# Nanobody edits at a helical face of a nucleotidyl transferase domain

The target was a polymerase nucleotidyl transferase domain-containing protein. The site was a largely helical face that mixed charged side chains with leucines and tyrosines.

Target sequence: MTKIEKIKTRLREQVSYLKKQYHIKTLGIFGSYVRGEETPNSDLDILVEFESEYHFGLLTFCRLENYLSDLLGVQVDLVMKDSLKPKIGEQILSEVIYL

Starting nanobody: QVQLQESGGGLVQPGGSLRLSCAASGDISSYNNMGWYRQSPGKQRELVATIFSSGNTHHVYSVKGRFTISRENAKNAWYLQMNSLKPEDTGVYYCHAYSLDEPGSWGQGTQVTVSS

Backbone model:
């Protein structure tokens, strides 16, 4: 299995738990890993949308990012869907693989 | 692939404590996830707690503050200290070890029953 296939498999095993624990509406991967352009030092880009902005704090966001990095053994760059600017956001949304 | 064996399960009254142990047949330093899962009657197996190679731990909300995962690399083992047990904690508890580079391993399970 390729590294992206192993990552997708592990994340899919956890998705129900993650959505419940962190109040996640949608979770997806994008960027170099999805395009097959990753290097050994590439961060894994993960797009997240939360159910409620008031259940979310900076500490919770950092904890989720760290948990995903530990879970996958790679550096995760967690990006909030709500923080995307219109033009760059359209590009990300066109390639994102939702879990 | 290491073989895993759970121990420490049993029958306990509500409010009691149990300590589960997972012994591995070999070196676990290459795994980045060492965890505990449980399966309650009529439900799917669910995560309880994980300890990572980084030393960080993660406990699901329903057990946070009551259960504590730990590991002992010198003995190739990790543990789940379960305090303030409730009837809803009843189930079969499985240990699990995993990394992206190695196939995951499951133990055979140990029964935990919390009832008066």
């Amino acid at each position: 299995m390729t590294k992206i296939e192993k990552i997708k498999t592990r994340l899919r095993e956890q998705v129900s738990y993650l959505k419940k624990q962190y109040h996640i509406k949608t979770l997806g991967i994008f960027g170099s890993y999805v395009r097959g352009e990753e290097t050994p030092n590439s961060d894994l880009d993960i797009l997240v949308e939360f159910e409620s902005e008031y259940h979310f704090g900076l500490l919770t966001f950092c904890r989720l990012e760290n948990y995903l990095s530990d879970l996958l053994g790679v550096q995760v760059d967690l990006v909030m869907k709500d923080s995307l600017k219109p033009k760059i956001g359209e590009q990300i949304l066109s390639e994102v693989i939702y879990l | 692939q290491v073989q895993l064996q759970e121990s420490g399960g049993g029958l306990v009254q509500p409010g009691g404590s149990l300590r589960l142990s997972c012994a591995a047949s070999g070196d676990i330093s290459s795994y980045n996830n060492m965890g505990w899962y449980r399966q309650s009657p009529g439900k799917q197996r669910e995560l309880v707690a994980t300890i990572f190679s980084s030393g960080n731990t993660h406990h699901v909300y329903s057990v946070k503050g009551r259960f504590t995962i730990s590991r002992e690399n010198a003995k190739n083992a990790w543990y789940l200290q379960m305090n303030s047990l409730k009837p809803e904690d009843t189930g079969v508890y499985y240990c699990h070890a995993y990394s992206l580079d190695e196939p995951g391993s499951w133990g055979q399970g140990t029964q935990v029953t919390v009832s008066s």

All structures and outcomes below came from computational prediction, and none was tested experimentally. Residues were numbered sequentially along each chain, not by an antibody scheme. Each mutant was built on and compared with the template, the best design up to that point.

## Binder residues around the target's Arg10 and Leu71

The first mutant, with valine in place of Tyr98 in CDR3, was a poorer predicted binder. The tyrosine had packed against the target's Arg10, which valine may have been too short to reach. The mutant could not be placed confidently.

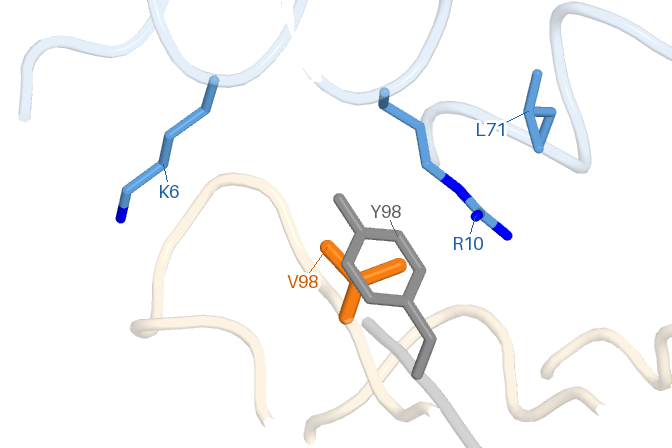
Valine in place of Tyr98 near target Lys6, Arg10 and Leu71, with the old side chain gray, the new one orange and target residues blue. Here and below, any dashes link polar atoms that lie close in one sampled model; the text counts only contacts that most of the models share.

With tyrosine in place of Asn33 (CDR1) and leucine in place of Phe52 (CDR2), predicted affinity was lower. Asn33 had hydrogen-bonded to the target's Arg10 and Leu71 backbone, while Phe52 had rested on its Tyr67, Asp70 and Leu71. No reliable pose emerged, and either edit could have been responsible.

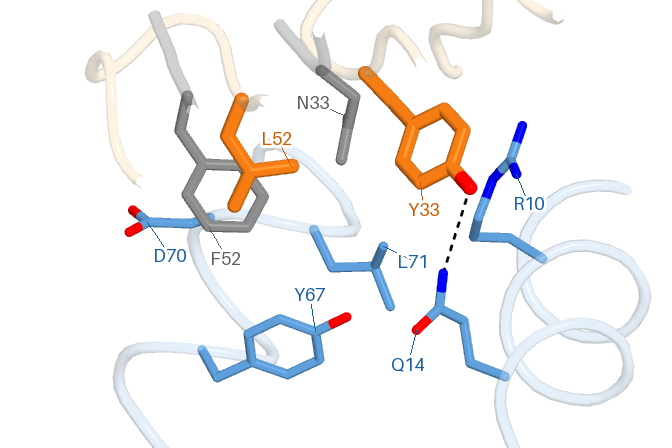
Tyrosine in place of Asn33 and leucine in place of Phe52, near target Arg10, Tyr67, Asp70 and Leu71.

Serine in place of Phe52, combined with valine in place of Tyr98, was strongly disfavored by the calculation and left the pose uncertain. Valine alone had cost less, suggesting that the ring over the target's Tyr67 and Leu71 also mattered.

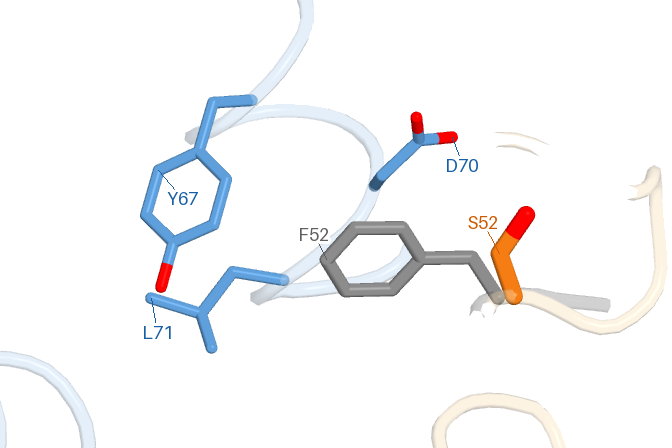
Serine in place of Phe52, laid onto the template's pose, near target Tyr67, Asp70 and Leu71.

Arginine in place of Asn33 sharply reduced predicted binding. No dependable pose was found, but a long, positive side chain might have both crowded and repelled the target's Arg10, to which the asparagine had bonded.

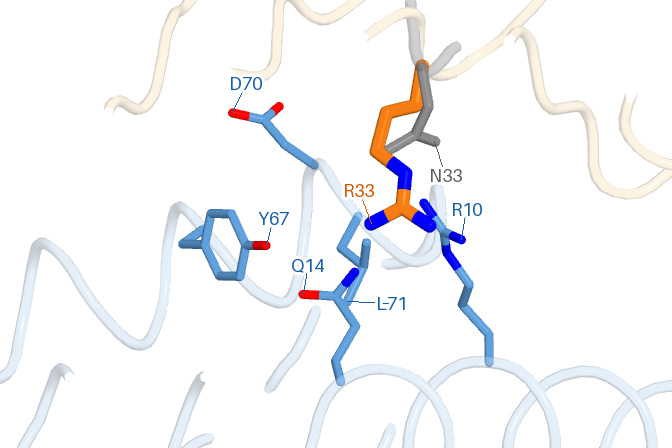
Arginine in place of Asn33, laid onto the template's pose, near target Arg10, Asp70 and Leu71.

Tryptophan in place of Tyr98 gave much higher predicted affinity, and this mutant became the template. The indole kept the packing on the target's Arg10 and also reached Leu71, while the backbone of binder Pro103 gained a hydrogen bond to Arg10. In this pose, the broader ring probably covered the two residues better.

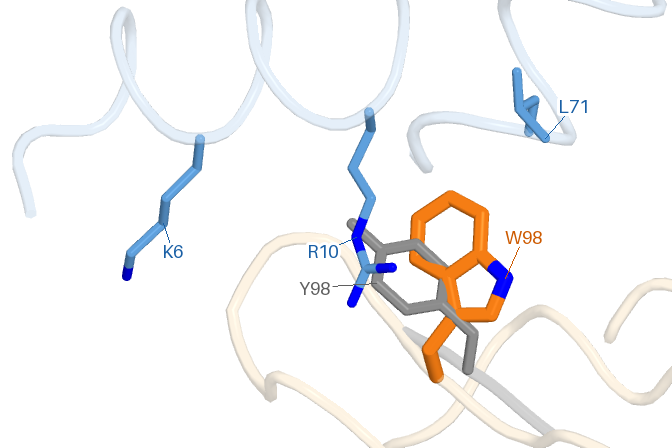
Tryptophan in place of Tyr98, near target Lys6, Arg10 and Leu71.

## CDR3 and neighboring loops along the target's first helix

A mutant with glutamate in place of Leu100 and arginine in place of Pro103 underperformed badly in silico, with no trustworthy pose. Leu100 had lain against the target's Lys3, Lys6 and Ile7. Burying a charge there, or bringing one near the target's Arg10, may have been costly.

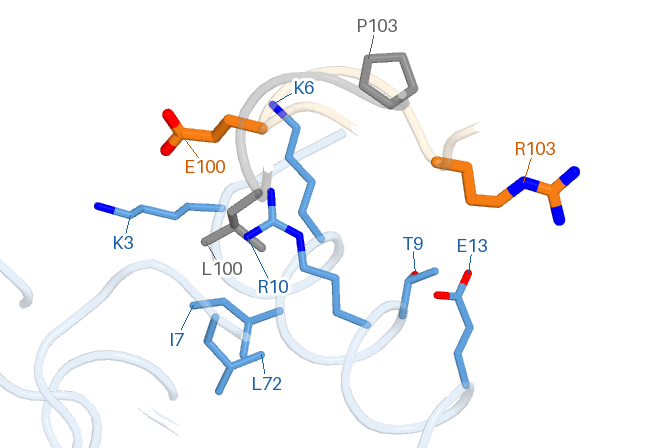
Glutamate in place of Leu100 and arginine in place of Pro103, near target Lys3, Lys6, Ile7 and Arg10.

Tyrosine in place of Trp98 with methionine in place of Leu100 made a far poorer predicted binder. The pair undid the earlier gain from the indole and put a more flexible side chain where leucine had met the target's Ile7. With the pose unresolved, methionine's share of the loss was unclear.

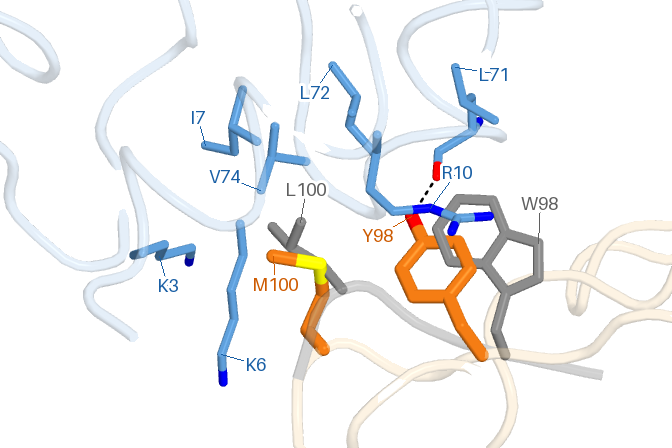
Tyrosine in place of Trp98 and methionine in place of Leu100, near target Ile7, Arg10 and Leu71.

Predicted binding was improved by serine in place of Asn33 together with tyrosine in place of Phe52, and both were carried forward. Ser33 hydrogen-bonded to the target's Arg10, whereas the template's asparagine had bonded to the Leu71 backbone. Tyr52 kept the old ring's packing partners. The nanobody also shifted, so that its Trp98 met target Leu72 and its Ser99 backbone bonded to target Lys6, while contacts were lost at target Tyr17 and the Asp70 backbone. Neither edit could be credited alone.

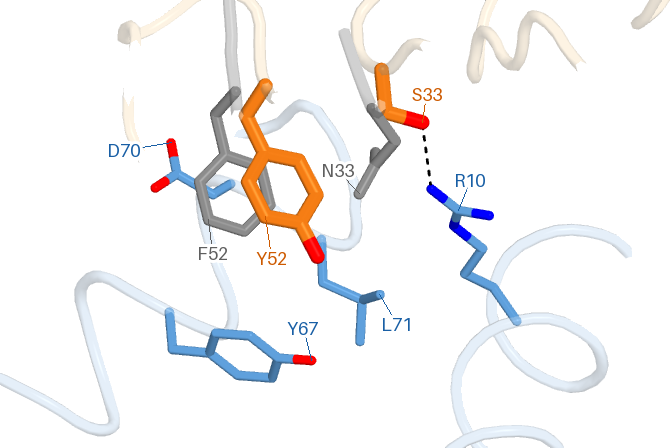
Serine in place of Asn33 and tyrosine in place of Phe52, near target Arg10, Tyr67, Asp70 and Leu71.

On this template, tyrosine in place of Trp98 left predicted binding essentially unchanged and was not kept. Both rings packed on the target's Arg10 and Leu72, but tyrosine added a hydrogen bond to the Leu72 backbone, and binder Tyr37 engaged target Glu13. These additions may have offset the smaller ring in the shifted pose.

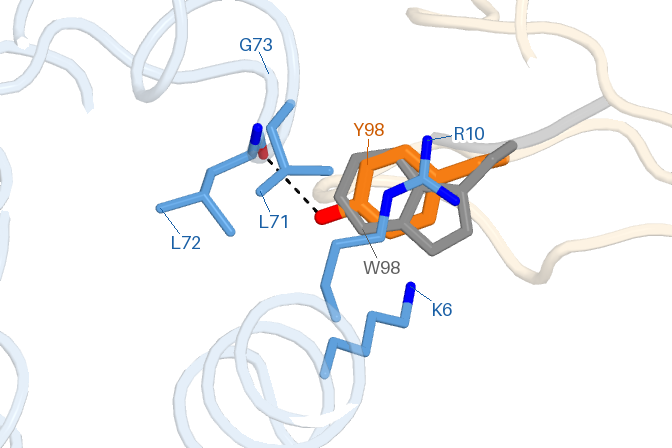
Tyrosine in place of Trp98, near target Arg10, Leu71 and Leu72.

## CDR2 at the target's Tyr67 and Asp70, with CDR3 partners

Asparagine in place of Ser54 and aspartate in place of Asn56 lowered predicted affinity greatly. Both original residues had hydrogen-bonded to the target's Asp70. Asn54 still did, but Asp56 set a negative charge beside that carboxylate, making repulsion the likely cause.

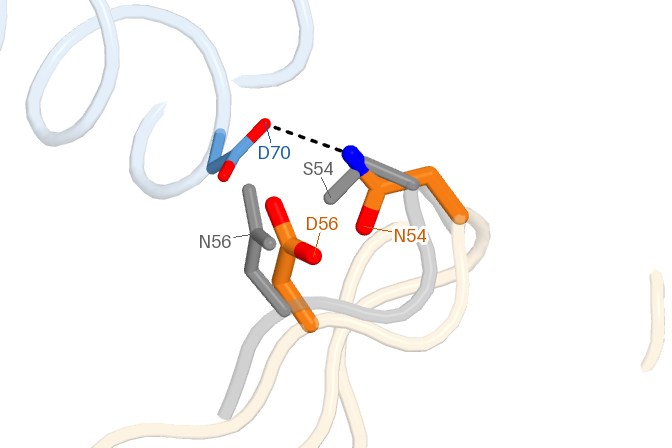
Asparagine in place of Ser54 and aspartate in place of Asn56, near target Asp70.

The calculation neither favored nor disfavored phenylalanine in place of Tyr52 with aspartate in place of His58, so the template stood. Phenylalanine preserved the ring's packing. Asp58 still touched the target's Tyr67 and traded packing on Tyr17 for a hydrogen bond, although binder Leu100 lost target Val74. Acid thus seemed tolerable beside these tyrosines.

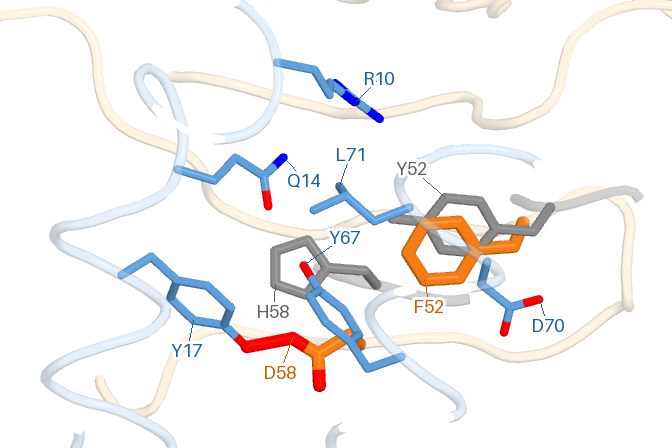
Phenylalanine in place of Tyr52 and aspartate in place of His58, near target Tyr17, Tyr67, Asp70 and Leu71.

Lysine in place of Asn56 plus glutamine in place of Leu100 was heavily disfavored by the calculation. The edits replaced a hydrogen-bond partner of the target's Asp70 and made the side chain facing its Ile7 and Val74 polar. No convincing pose showed whether lysine could pair with Asp70.

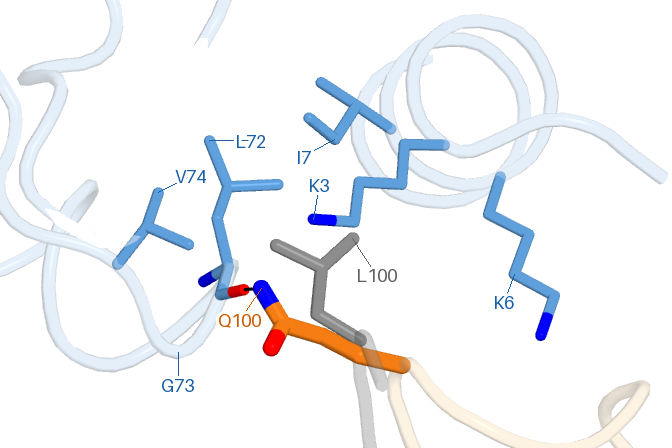
Glutamine in place of Leu100, near target Lys3, Ile7 and Val74.

With isoleucine in place of Tyr52 and phenylalanine in place of Trp98, predicted binding was much reduced. Phe98 retained the packing on the target's Arg10 and Leu72, but Ile52 lost its Tyr67 and Leu71, and binder Asn56 released target Asp70. Despite new framework contacts, this pointed to the missing ring at position 52, although that edit was not isolated.

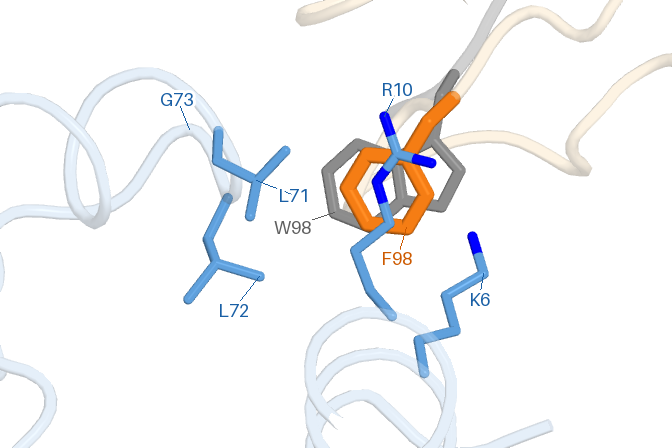
Phenylalanine in place of Trp98, near target Arg10, Leu71 and Leu72.

## CDR3 and CDR1 at the target's Gly73–Val74 loop

Tyrosine in place of Trp98 with phenylalanine in place of Asp101 outperformed the template in silico and replaced it. Tyr98 again bonded to the target's Leu72 backbone. Phe101 gave up a salt bridge with target Lys3 to pack against that lysine and Val74, and binder Tyr52 gained a hydrogen bond to target Gln14. Because the tyrosine edit alone had been neutral, the gain probably came from Phe101, whose nonpolar packing may have outweighed the ion pair.

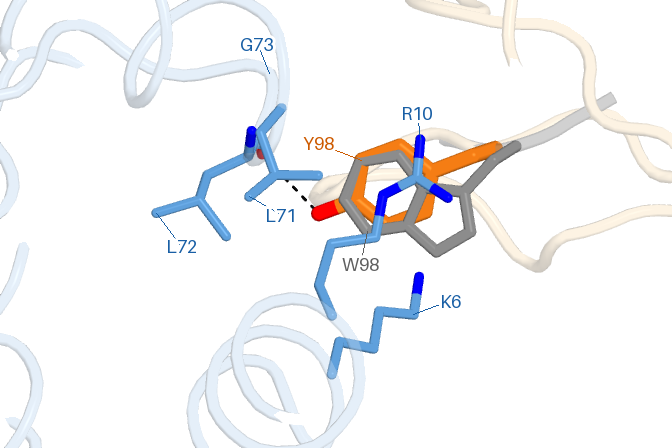
Tyrosine in place of Trp98, near target Arg10, Leu72 and Gly73.

Predicted affinity was far lower with proline in place of Tyr98 and tryptophan in place of Leu100, and the pose was indeterminate. Proline removed the ring from the target's Arg10 and may have distorted CDR3. Tryptophan may have been too bulky for the space leucine had filled among the target's Lys3, Lys6, Ile7, Tyr33 and Val74.

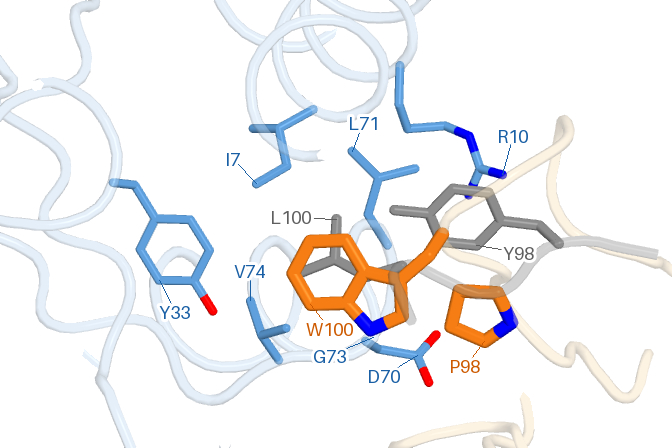
Proline in place of Tyr98 and tryptophan in place of Leu100, near target Ile7, Arg10, Tyr33 and Val74.

Serine in place of Asn32 and asparagine in place of Met34 yielded a better predicted binder, and both were kept. Ser32 only grazed the target's Gly73, on which the asparagine had packed, and position 34 made no consistent target contact before or after. Binder His58 regained packing on target Tyr67, but the contacts did not clearly explain the gain.

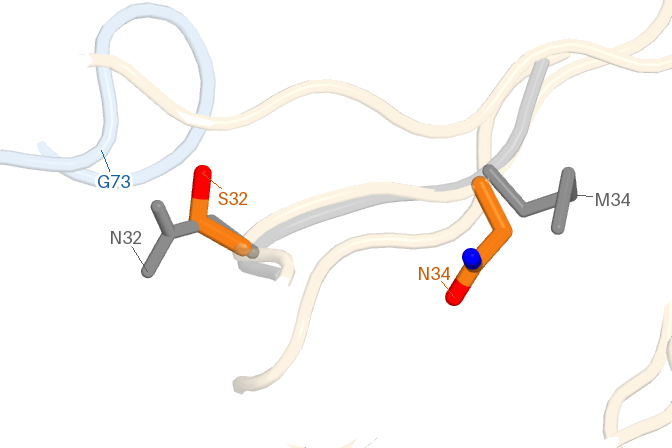
Serine in place of Asn32 and asparagine in place of Met34, near target Gly73.

## The interface as a whole

That last mutant was the best overall, with a confidently modelled interface and much higher predicted affinity than the start. It carried Ser32, Ser33, Asn34, Tyr52 and Phe101, with position 98 back at tyrosine.

Final nanobody: QVQLQESGGGLVQPGGSLRLSCAASGDISSYSSNGWYRQSPGKQRELVATIYSSGNTHHVYSVKGRFTISRENAKNAWYLQMNSLKPEDTGVYYCHAYSLFEPGSWGQGTQVTVSS

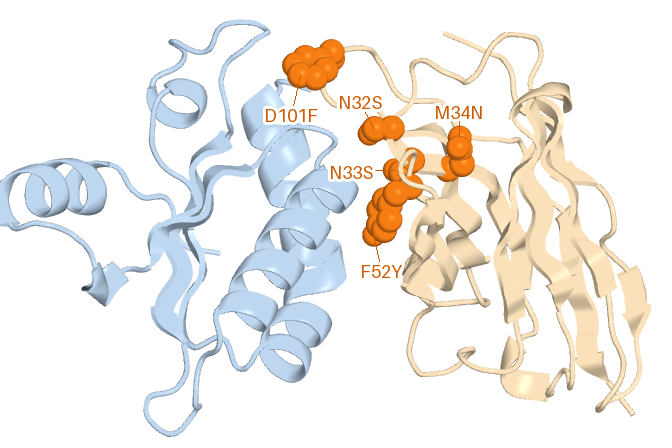
The final complex, with the target pale blue, the binder pale orange and side chains that differ from the start as orange spheres.

The predictions favored aromatic rings at binder position 52, over the target's Tyr67, Asp70 and Leu71, and at 98, against its Arg10 and Leu72, where the preferred ring seemed to depend on the pose. Leucine at 100 and phenylalanine at 101 covered the patch around the target's Lys3, Ile7 and Val74, while the CDR3 backbone bonded to its Lys6. Small, neutral polar residues suited position 33, facing target Arg10, and positions 54 and 56, facing target Asp70. Binder Tyr37, Leu47 and His58 extended the interface to the target's Glu13, Gln14 and Tyr17.

The calculation disfavored designs with nonaromatic residues at 52 or 98, bulky ones at 33, or an acid beside the target's Asp70. Every mutant that replaced Leu100 also fared much worse, though each carried a second edit.